# Designing an antibody against ribosomal protein bS16

A phenylalanine sits in a loop rich in lysine and arginine on bS16, a small ribosomal subunit protein, here from Spirochaetota. Our binder is an antibody Fv directed at this site. All structures and binding effects below are computed, and none has been tested experimentally.

Target: MVKIRLKRFGTKKRPYYRIVVAESRNPRDGRVLDEVGLYHPIEKDPEKQIVVKEEQVREWLKRGAQPSETVKRLLNKKNITVK

Starting binder: VH: QVQLQESGPGLVAPSQSLSITCTVSGFSLDEYMLNWVRQPPGKGLEWLGMIDLEDDATYNSALKSRLSISKDNSKSQVFLKMNSLHTDDTARYYCARLDPGISFYWGQGTTLTVSS VL: DIVLTQSPASLSASVGETVTITCRASGNIYKNLAWYQQKQGKSPQLLVYYASSLADGVPSRFSGSGSGTQYSLKINSLQPEDFGSYYCQHGLELPFTFGGGTKLEIK

Here is the predicted structure of the unmutated complex.
Amino acid sequence: MVKIRLKRFGTKKRPYYRIVVAESRNPRDGRVLDEVGLYHPIEKDPEKQIVVKEEQVREWLKRGAQPSETVKRLLNKKNITVK
Amino acid sequence: QVQLQESGPGLVAPSQSLSITCTVSGFSLDEYMLNWVRQPPGKGLEWLGMIDLEDDATYNSALKSRLSISKDNSKSQVFLKMNSLHTDDTARYYCARLDPGISFYWGQGTTLTVSS
Amino acid sequence: DIVLTQSPASLSASVGETVTITCRASGNIYKNLAWYQQKQGKSPQLLVYYASSLADGVPSRFSGSGSGTQYSLKINSLQPEDFGSYYCQHGLELPFTFGGGTKLEIK
Repeated sequence: MVKIRLKRFGTKKRPYYRIVVAESRNPRDGRVLDEVGLYHPIEKDPEKQIVVKEEQVREWLKRGAQPSETVKRLLNKKNITVK
Repeated sequence: QVQLQESGPGLVAPSQSLSITCTVSGFSLDEYMLNWVRQPPGKGLEWLGMIDLEDDATYNSALKSRLSISKDNSKSQVFLKMNSLHTDDTARYYCARLDPGISFYWGQGTTLTVSS
Repeated sequence: DIVLTQSPASLSASVGETVTITCRASGNIYKNLAWYQQKQGKSPQLLVYYASSLADGVPSRFSGSGSGTQYSLKINSLQPEDFGSYYCQHGLELPFTFGGGTKLEIK
């Protein structure tokens, strides 16, 4: 199953996430297939808060990648509608 | 306060292996990701890899077959290992903390010379 | 991989002059660009992050700008301590890559 999920990237006090496409969560094999954005939840500037590589995300969704609930919300904020 | 100190062998023969330790203080490896970067004499900066908070390591693809990054949070240490050294691996090796805004806070660096 | 092309590779200037260094990315990096200063024999030090935000303690004569694929570092009224090497670095995705550097020398 190919998923689009958040992968922790920043500090606990100022979390940053990578928006990644992955098949596995095994840290050692690093099965991140693609990186499609960044999410900085406490950032107030919308341009800095959510970065999405729109064309790449749309291609992965077309191929059947399944976004997590949080990723769905982020994509919808960027006008990439996911049911 | 925040410090990153690299230590390594200094001089190594070709075909041998490198092991460099980054010892950190003033912050926790439970909270920050660490990167390794090298700089050959008179040359630019080359990213080698990163170890994240989930212990996943990502490597420079050109060097991936020879690199291993690991850490021991209880000792506040991150390790870089590189096999099959060439003279071209002569460089100053840095560890760097990944800070907010996706920028680096650099250690002092340690020099590796690969020579017969 | 995103390639950063930095120019010029070297630059000579006098104290008091204004210089601009550029960094071009092979793809959109959405302002995820940092600038570092490296003096001879020292570690790199952060000047600018997120294209235009100055790091703490950096003099206001330094400024960063840009978006998309084109970014610049400007140094107004050069001081003797500003001579050294400058590197851009993107943080959009792994691998994090660096520009080739710009050596700024006193004329």

Binder residues are marked heavy or light; unmarked residues are the target's. Numbering runs sequentially along each chain, not by an antibody scheme. The starting binder is the first lead.

## Mutant 1

Heavy D56 in CDR-H2 forms a salt bridge with K7, heavy L98 in CDR-H3 rests on F9, and heavy D55 has no steady partner. Are heavy D55->E, D56->N and L98->P expected to increase affinity?

No; a decrease is expected. None of the new residues holds a contact, and heavy M50 and I102 also leave F9. Losing both a charge pair and nonpolar cover probably hurts.

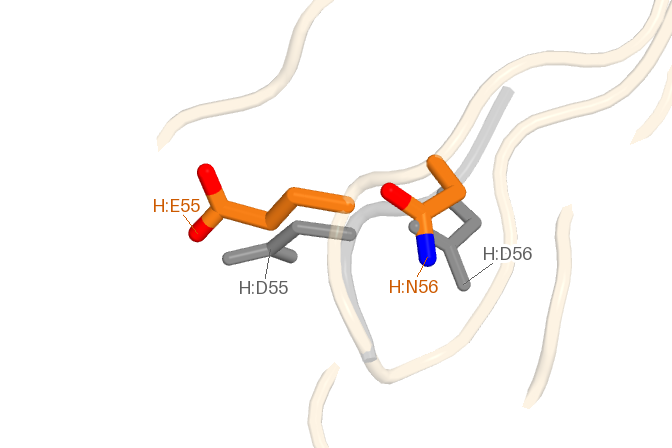
Heavy D56->N and D55->E, with old side chains gray and new ones orange; target residues, blue in close-ups, are too distant to appear. Dashes in these pictures mark polar contacts in a single prediction; the text goes by what most predictions agree on, which may be fewer bonds.

## Mutant 2

Heavy L53 lies against R8, heavy G101 grazes Y16, heavy T58 has no steady partner, and light F96 touches F9. Could heavy L53->D, T58->E and G101->I with light F96->W boost predicted binding?

Yes, they likely do, and all four enter the current lead. Heavy D53 pairs with R8, touches T11 and hydrogen-bonds to the K12 backbone. Heavy I101 reaches H40, E43 and K48, light W96 stays on F9, and heavy E58 brushes K7 and R18. Complementary charge and added packing may both help.

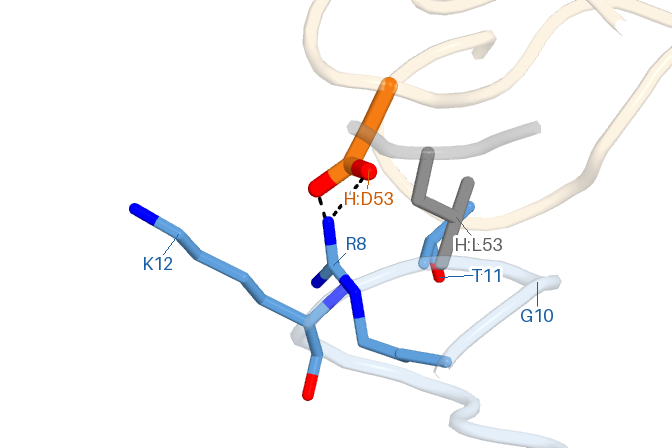
Heavy L53->D beside R8, G10, T11 and K12.

## Mutant 3

Heavy D53 pairs with R8, heavy L98 touches Y16, heavy P100 skims R14 and Y16, and light Y30 covers V51 and K53. Are heavy D53->L, L98->F and P100->F with light Y30->M predicted to improve on the current lead?

No, they are a large step backward. The complex cannot be modeled reliably, so no contacts explain the result.

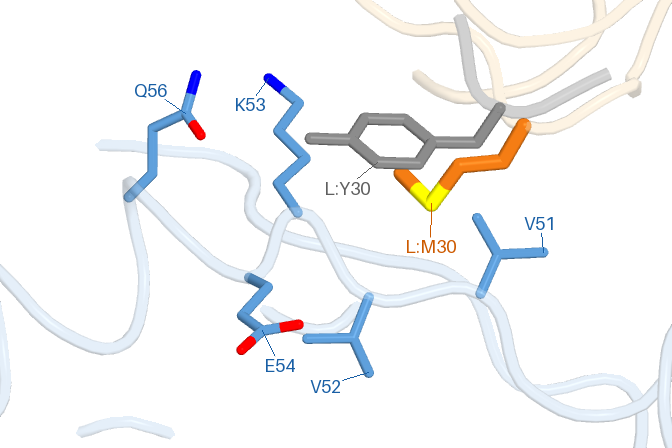
Light Y30->M, overlaid on the earlier pose near V51, V52, K53, E54 and Q56.

## Mutant 4

Heavy D30 grazes T11 and K13, heavy L98 touches Y16, and light S53 brushes K48. Should we expect higher affinity from heavy D30->E and L98->K with light S53->T?

No; a large decrease is expected. Heavy E30 gains a salt bridge with K13, but the other new residues hold nothing and the binder shifts. Lysine may be a poor substitute for leucine beside an aromatic ring on a basic surface.

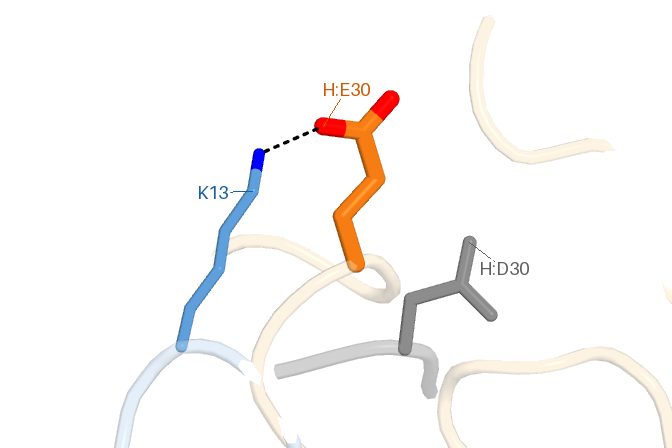
Heavy D30->E beside K13.

## Mutant 5

Heavy D30 skims T11 and K13, heavy E58 skims K7 and R18, and light Y30 covers V51 and K53. Could heavy D30->Q and E58->Y with light Y30->R strengthen modeled binding?

No, they likely weaken it. Heavy Q30 remains marginal, heavy Y58 finds no partner, and light R30 meets E35 in a shifted pose lacking the bridge from heavy D53 to R8. The tyrosine on V51 may have helped orient the binder.

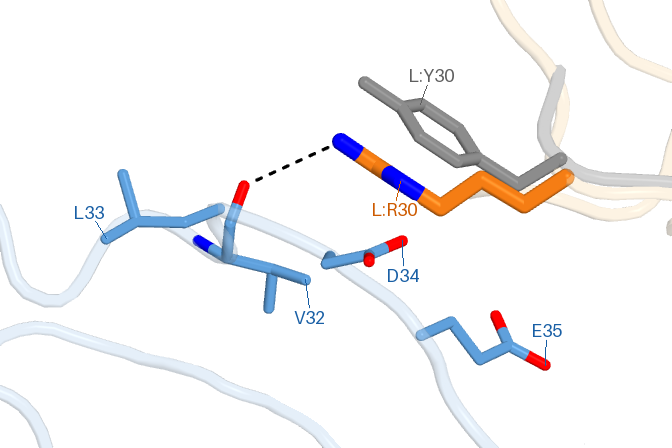
Light Y30->R near V32, L33, D34 and E35.

## Mutant 6

Light Y30 covers V51 and K53, while light E93 in CDR-L3 touches E35 and pairs with K53. Is a mutant with light Y30->S and E93->D predicted to beat the current lead?

No, it falls behind. The binder moves, leaving light S30 on E35 and light D93 just brushing K7 and F9. Both side chains are smaller, which plausibly costs the grip on K53.

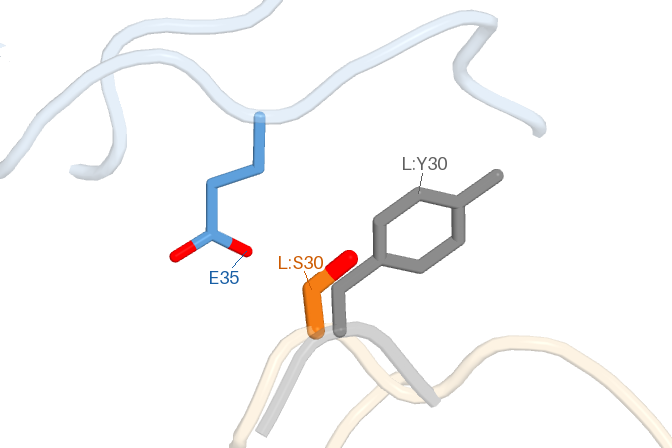
Light Y30->S beside E35.

## Mutant 7

Heavy Y32 lies against R14; light Y50 touches K48 and hydrogen-bonds to the E47 backbone. Are heavy Y32->D and light Y50->L expected to raise affinity?

No; a sharp drop is expected. In an altered pose, heavy D32 meets T11, while light L50 touches E43 and bonds to K48 through its backbone. Broad tyrosine rings may support long charged side chains better than these replacements.

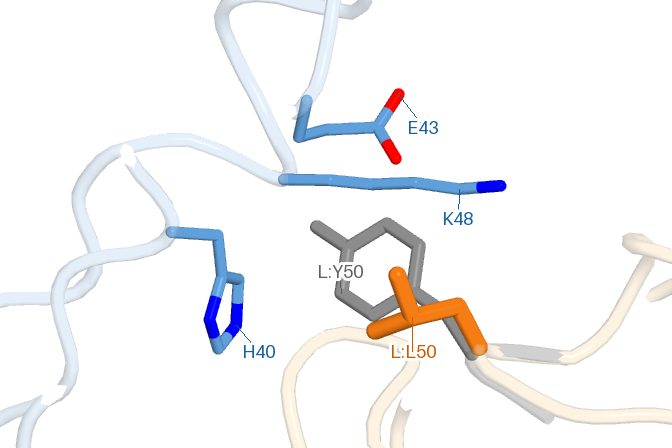
Light Y50->L near H40, E43 and K48.

## Mutant 8

Heavy D53 pairs with R8, heavy D56 now lacks a partner, heavy P100 grazes R14 and Y16, and light W96 touches F9. Could heavy D53->H, D56->E and P100->G with light W96->F boost predicted binding?

No, they likely reduce it. Heavy H53 hydrogen-bonds to R8 and the G10 backbone but forms no salt bridge. Heavy E56 and G100 add nothing, and light F96 loses F9. Thinner cover on F9 may contribute.

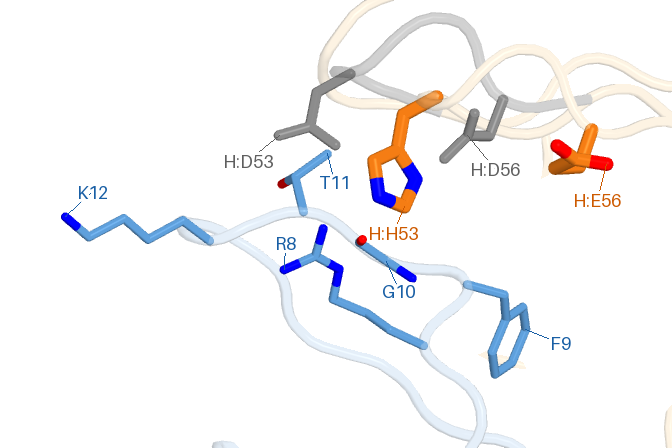
Heavy D53->H and D56->E near R8, F9, G10, T11 and K12.

## Mutant 9

Light Y30 covers V51 and K53, and light L94 skims R18 and E35. Do predictions put light Y30->Q with L94->R ahead of the current lead?

No, behind it. Light Q30 moves to E35, light R94 holds nothing, and the displaced binder loses its salt bridges to R8. This is another shift accompanying replacement of light Y30, suggesting that the ring anchors the pose.

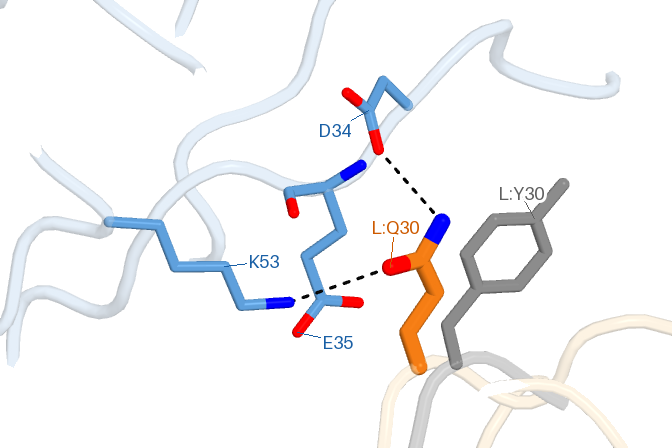
Light Y30->Q near D34, E35 and K53.

## Mutant 10

Heavy D53 engages R8, T11 and K12, while light N32 in CDR-L1 only brushes L38 and V51. Are heavy D53->G and light N32->V expected to increase affinity?

Yes, an increase is expected, and both join the current lead. Heavy G53 makes a backbone-to-backbone hydrogen bond with G10, and light V32 settles against L38 and V51. Matching these nonpolar residues may outweigh the lost salt bridges, including that from heavy E54 to K12.

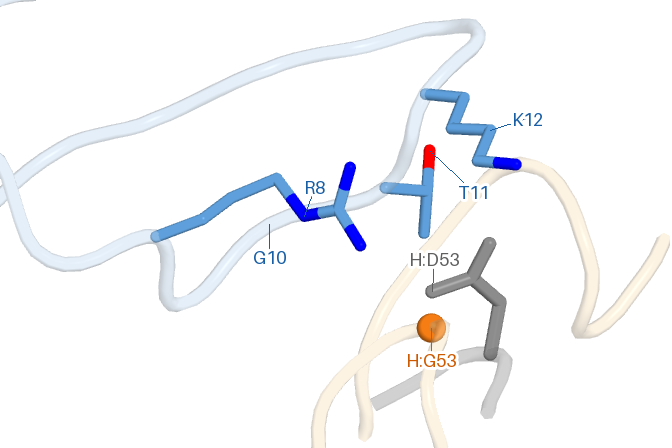
Heavy D53->G beside R8, G10, T11 and K12.

## Mutant 11

Heavy L29 grazes T11; light L94 now rests on R18 and bonds to E35 through its backbone. Could heavy L29->D and light L94->I boost modeled binding?

No, binding likely stays level, so neither is kept. Heavy D29 hydrogen-bonds to T11 and touches K13. Light I94 keeps R18 but loses E35, and backbone bonds from heavy D30 and E31 to T11 disappear. Gains and losses appear to cancel.

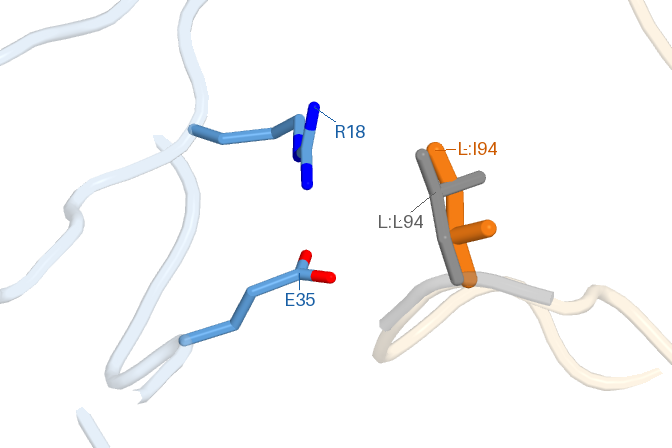
Light L94->I beside R18 and E35.

## Mutant 12

Heavy E31 contacts T11 and K13, heavy M50 touches F9, heavy I101 meets E43 and K48, and light L94 engages R18 and E35. Are heavy E31->I, M50->K and I101->L with light L94->W predicted to improve on the current lead?

No, they are far worse. Heavy I31 only skims the loop, heavy L101 moves to H40, and light W94 retains both partners. Heavy K50 gives up F9 and puts positive charge near K7, a probable source of repulsion.

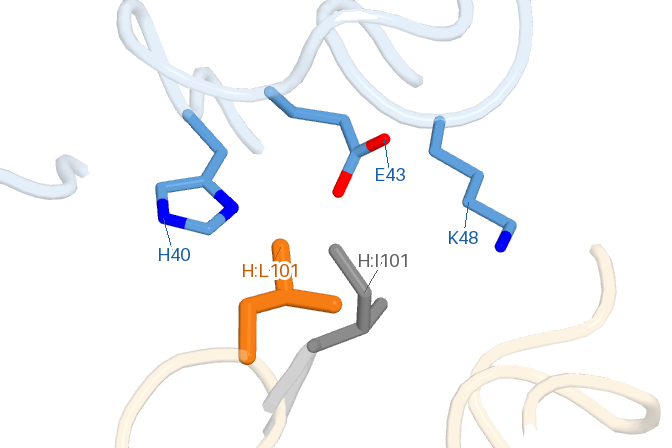
Heavy I101->L near H40, E43 and K48.

## Mutant 13

Light Y50 lies against E47 and K48, and light L92 against K53. Is higher affinity expected from light Y50->R and L92->Q?

No; much lower affinity is expected. No trustworthy pose emerges, so any explanation is tentative, but both edits put more polar side chains at packing positions.

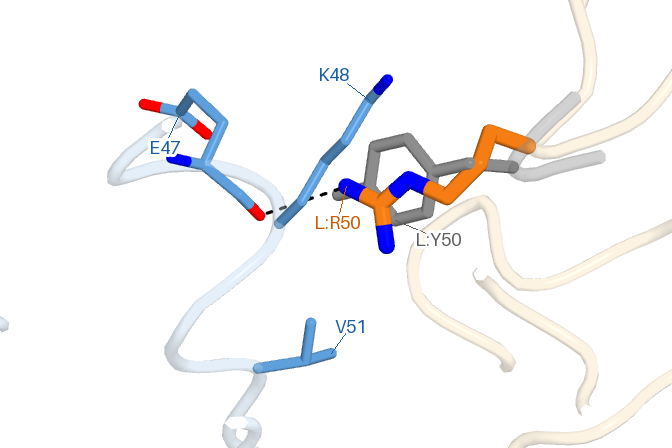
Light Y50->R near E47, K48 and V51.

## Mutant 14

Heavy I101 meets E43 and K48, heavy I102 touches F9 and Y16, and light Y30 covers V51 and K53. Could heavy I101->M and I102->N with light Y30->P strengthen predicted binding?

No, they likely weaken it greatly. Heavy M101 touches H40 and K48, light P30 keeps only V51, and heavy N102 merely brushes F9, Y16 and L38. A polar amide probably suits this largely nonpolar patch poorly.

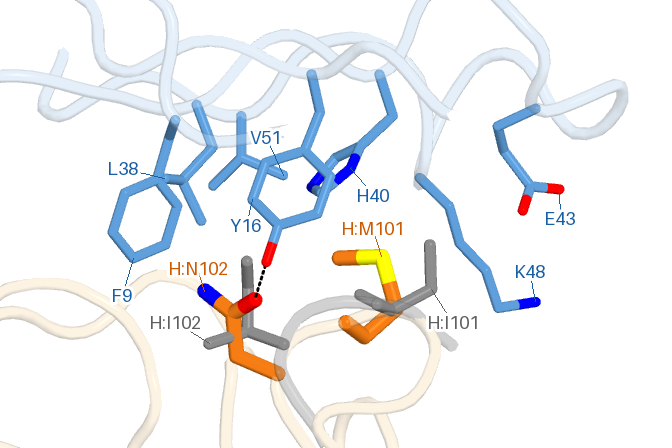
Heavy I101->M and I102->N near F9, Y16, L38, H40, E43, K48 and V51.

## Mutant 15

Heavy L29 grazes T11, and light L92 rests on K53. Is heavy L29->I with light L92->P predicted to surpass the current lead?

No, it falls far short. Heavy I29 has no steady partner, and light P92 touches L38 and K53. The contacts do not explain so large a drop, though proline might strain CDR-L3.

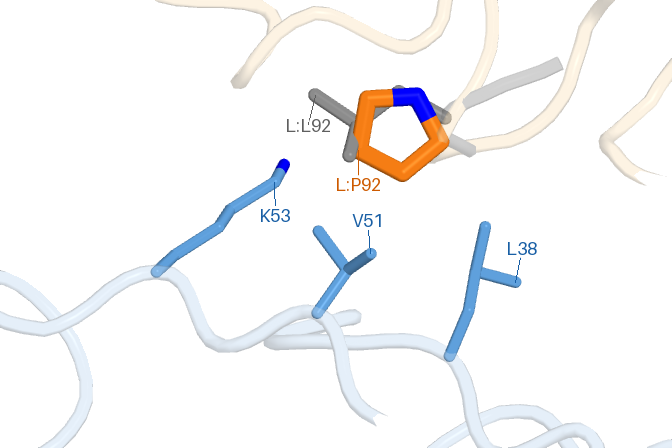
Light L92->P near L38, V51 and K53.

## Mutant 16

Heavy M33 touches F9 and G10, heavy G53 bonds to the G10 backbone, and heavy D99 has no steady partner. Are heavy M33->A, G53->D and D99->E expected to increase affinity?

Yes, an increase is expected, and all three are kept. Heavy D53 regains R8, T11 and K12, and heavy E54 pairs with K12 again. Heavy A33 only skims the loop, and heavy E99 brushes Y16. Restoring these charge pairs while keeping light V32 may explain the gain, though no edit is isolated.

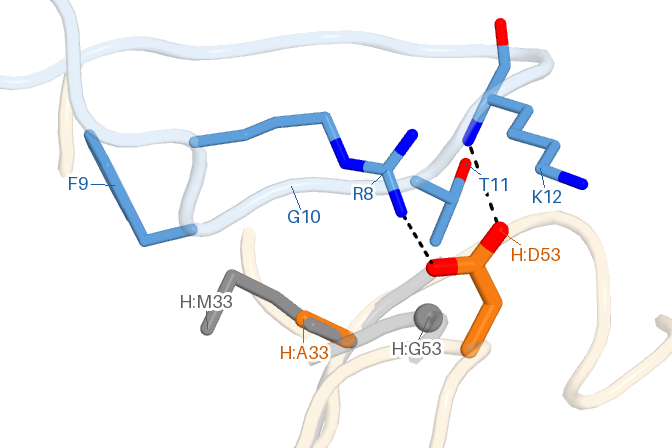
Heavy G53->D and M33->A near R8, F9, G10, T11 and K12.

## What the target wants

Mutant 16 is the best overall, predicted to bind far better than the start, with a confidently modeled interface. It carries heavy M33->A, L53->D, T58->E, D99->E and G101->I, plus light N32->V and F96->W.

Final binder: VH: QVQLQESGPGLVAPSQSLSITCTVSGFSLDEYALNWVRQPPGKGLEWLGMIDDEDDAEYNSALKSRLSISKDNSKSQVFLKMNSLHTDDTARYYCARLEPIISFYWGQGTTLTVSS VL: DIVLTQSPASLSASVGETVTITCRASGNIYKVLAWYQQKQGKSPQLLVYYASSLADGVPSRFSGSGSGTQYSLKINSLQPEDFGSYYCQHGLELPWTFGGGTKLEIK

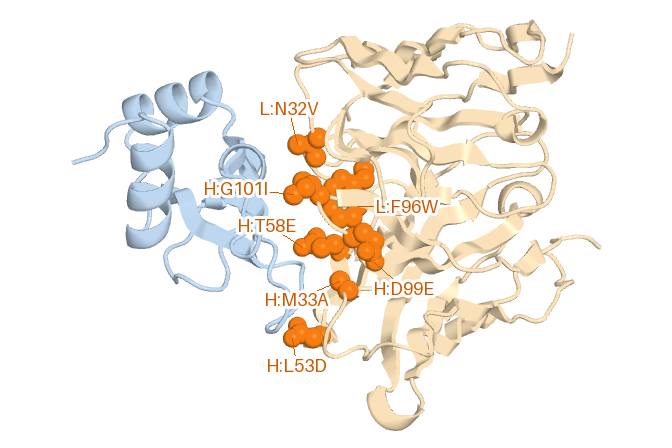
The final complex, with the target pale blue, the binder pale orange and side chains changed from the start as orange spheres.

The predictions favor nonpolar side chains around F9, supplied by heavy M50, L98 and I102 and light W96. Heavy I101 extends the packing to H40, E43 and K48, and light V32 fits L38 and V51.

Around this core they favor complementary charges: heavy D53 and E54 for R8 and K12, heavy E58 for K7 and R18, light E93 for K53, and light K31 for E47. Glycine is also tolerated at heavy 53. Tyrosines at heavy 32, light 30 and light 50 and leucine at light 92 are worth preserving.

The predictions discourage lysine at heavy 50 or 98, polar substitutes beside F9, and replacement of light Y30. Because every mutant combines edits, each of these preferences remains an inference.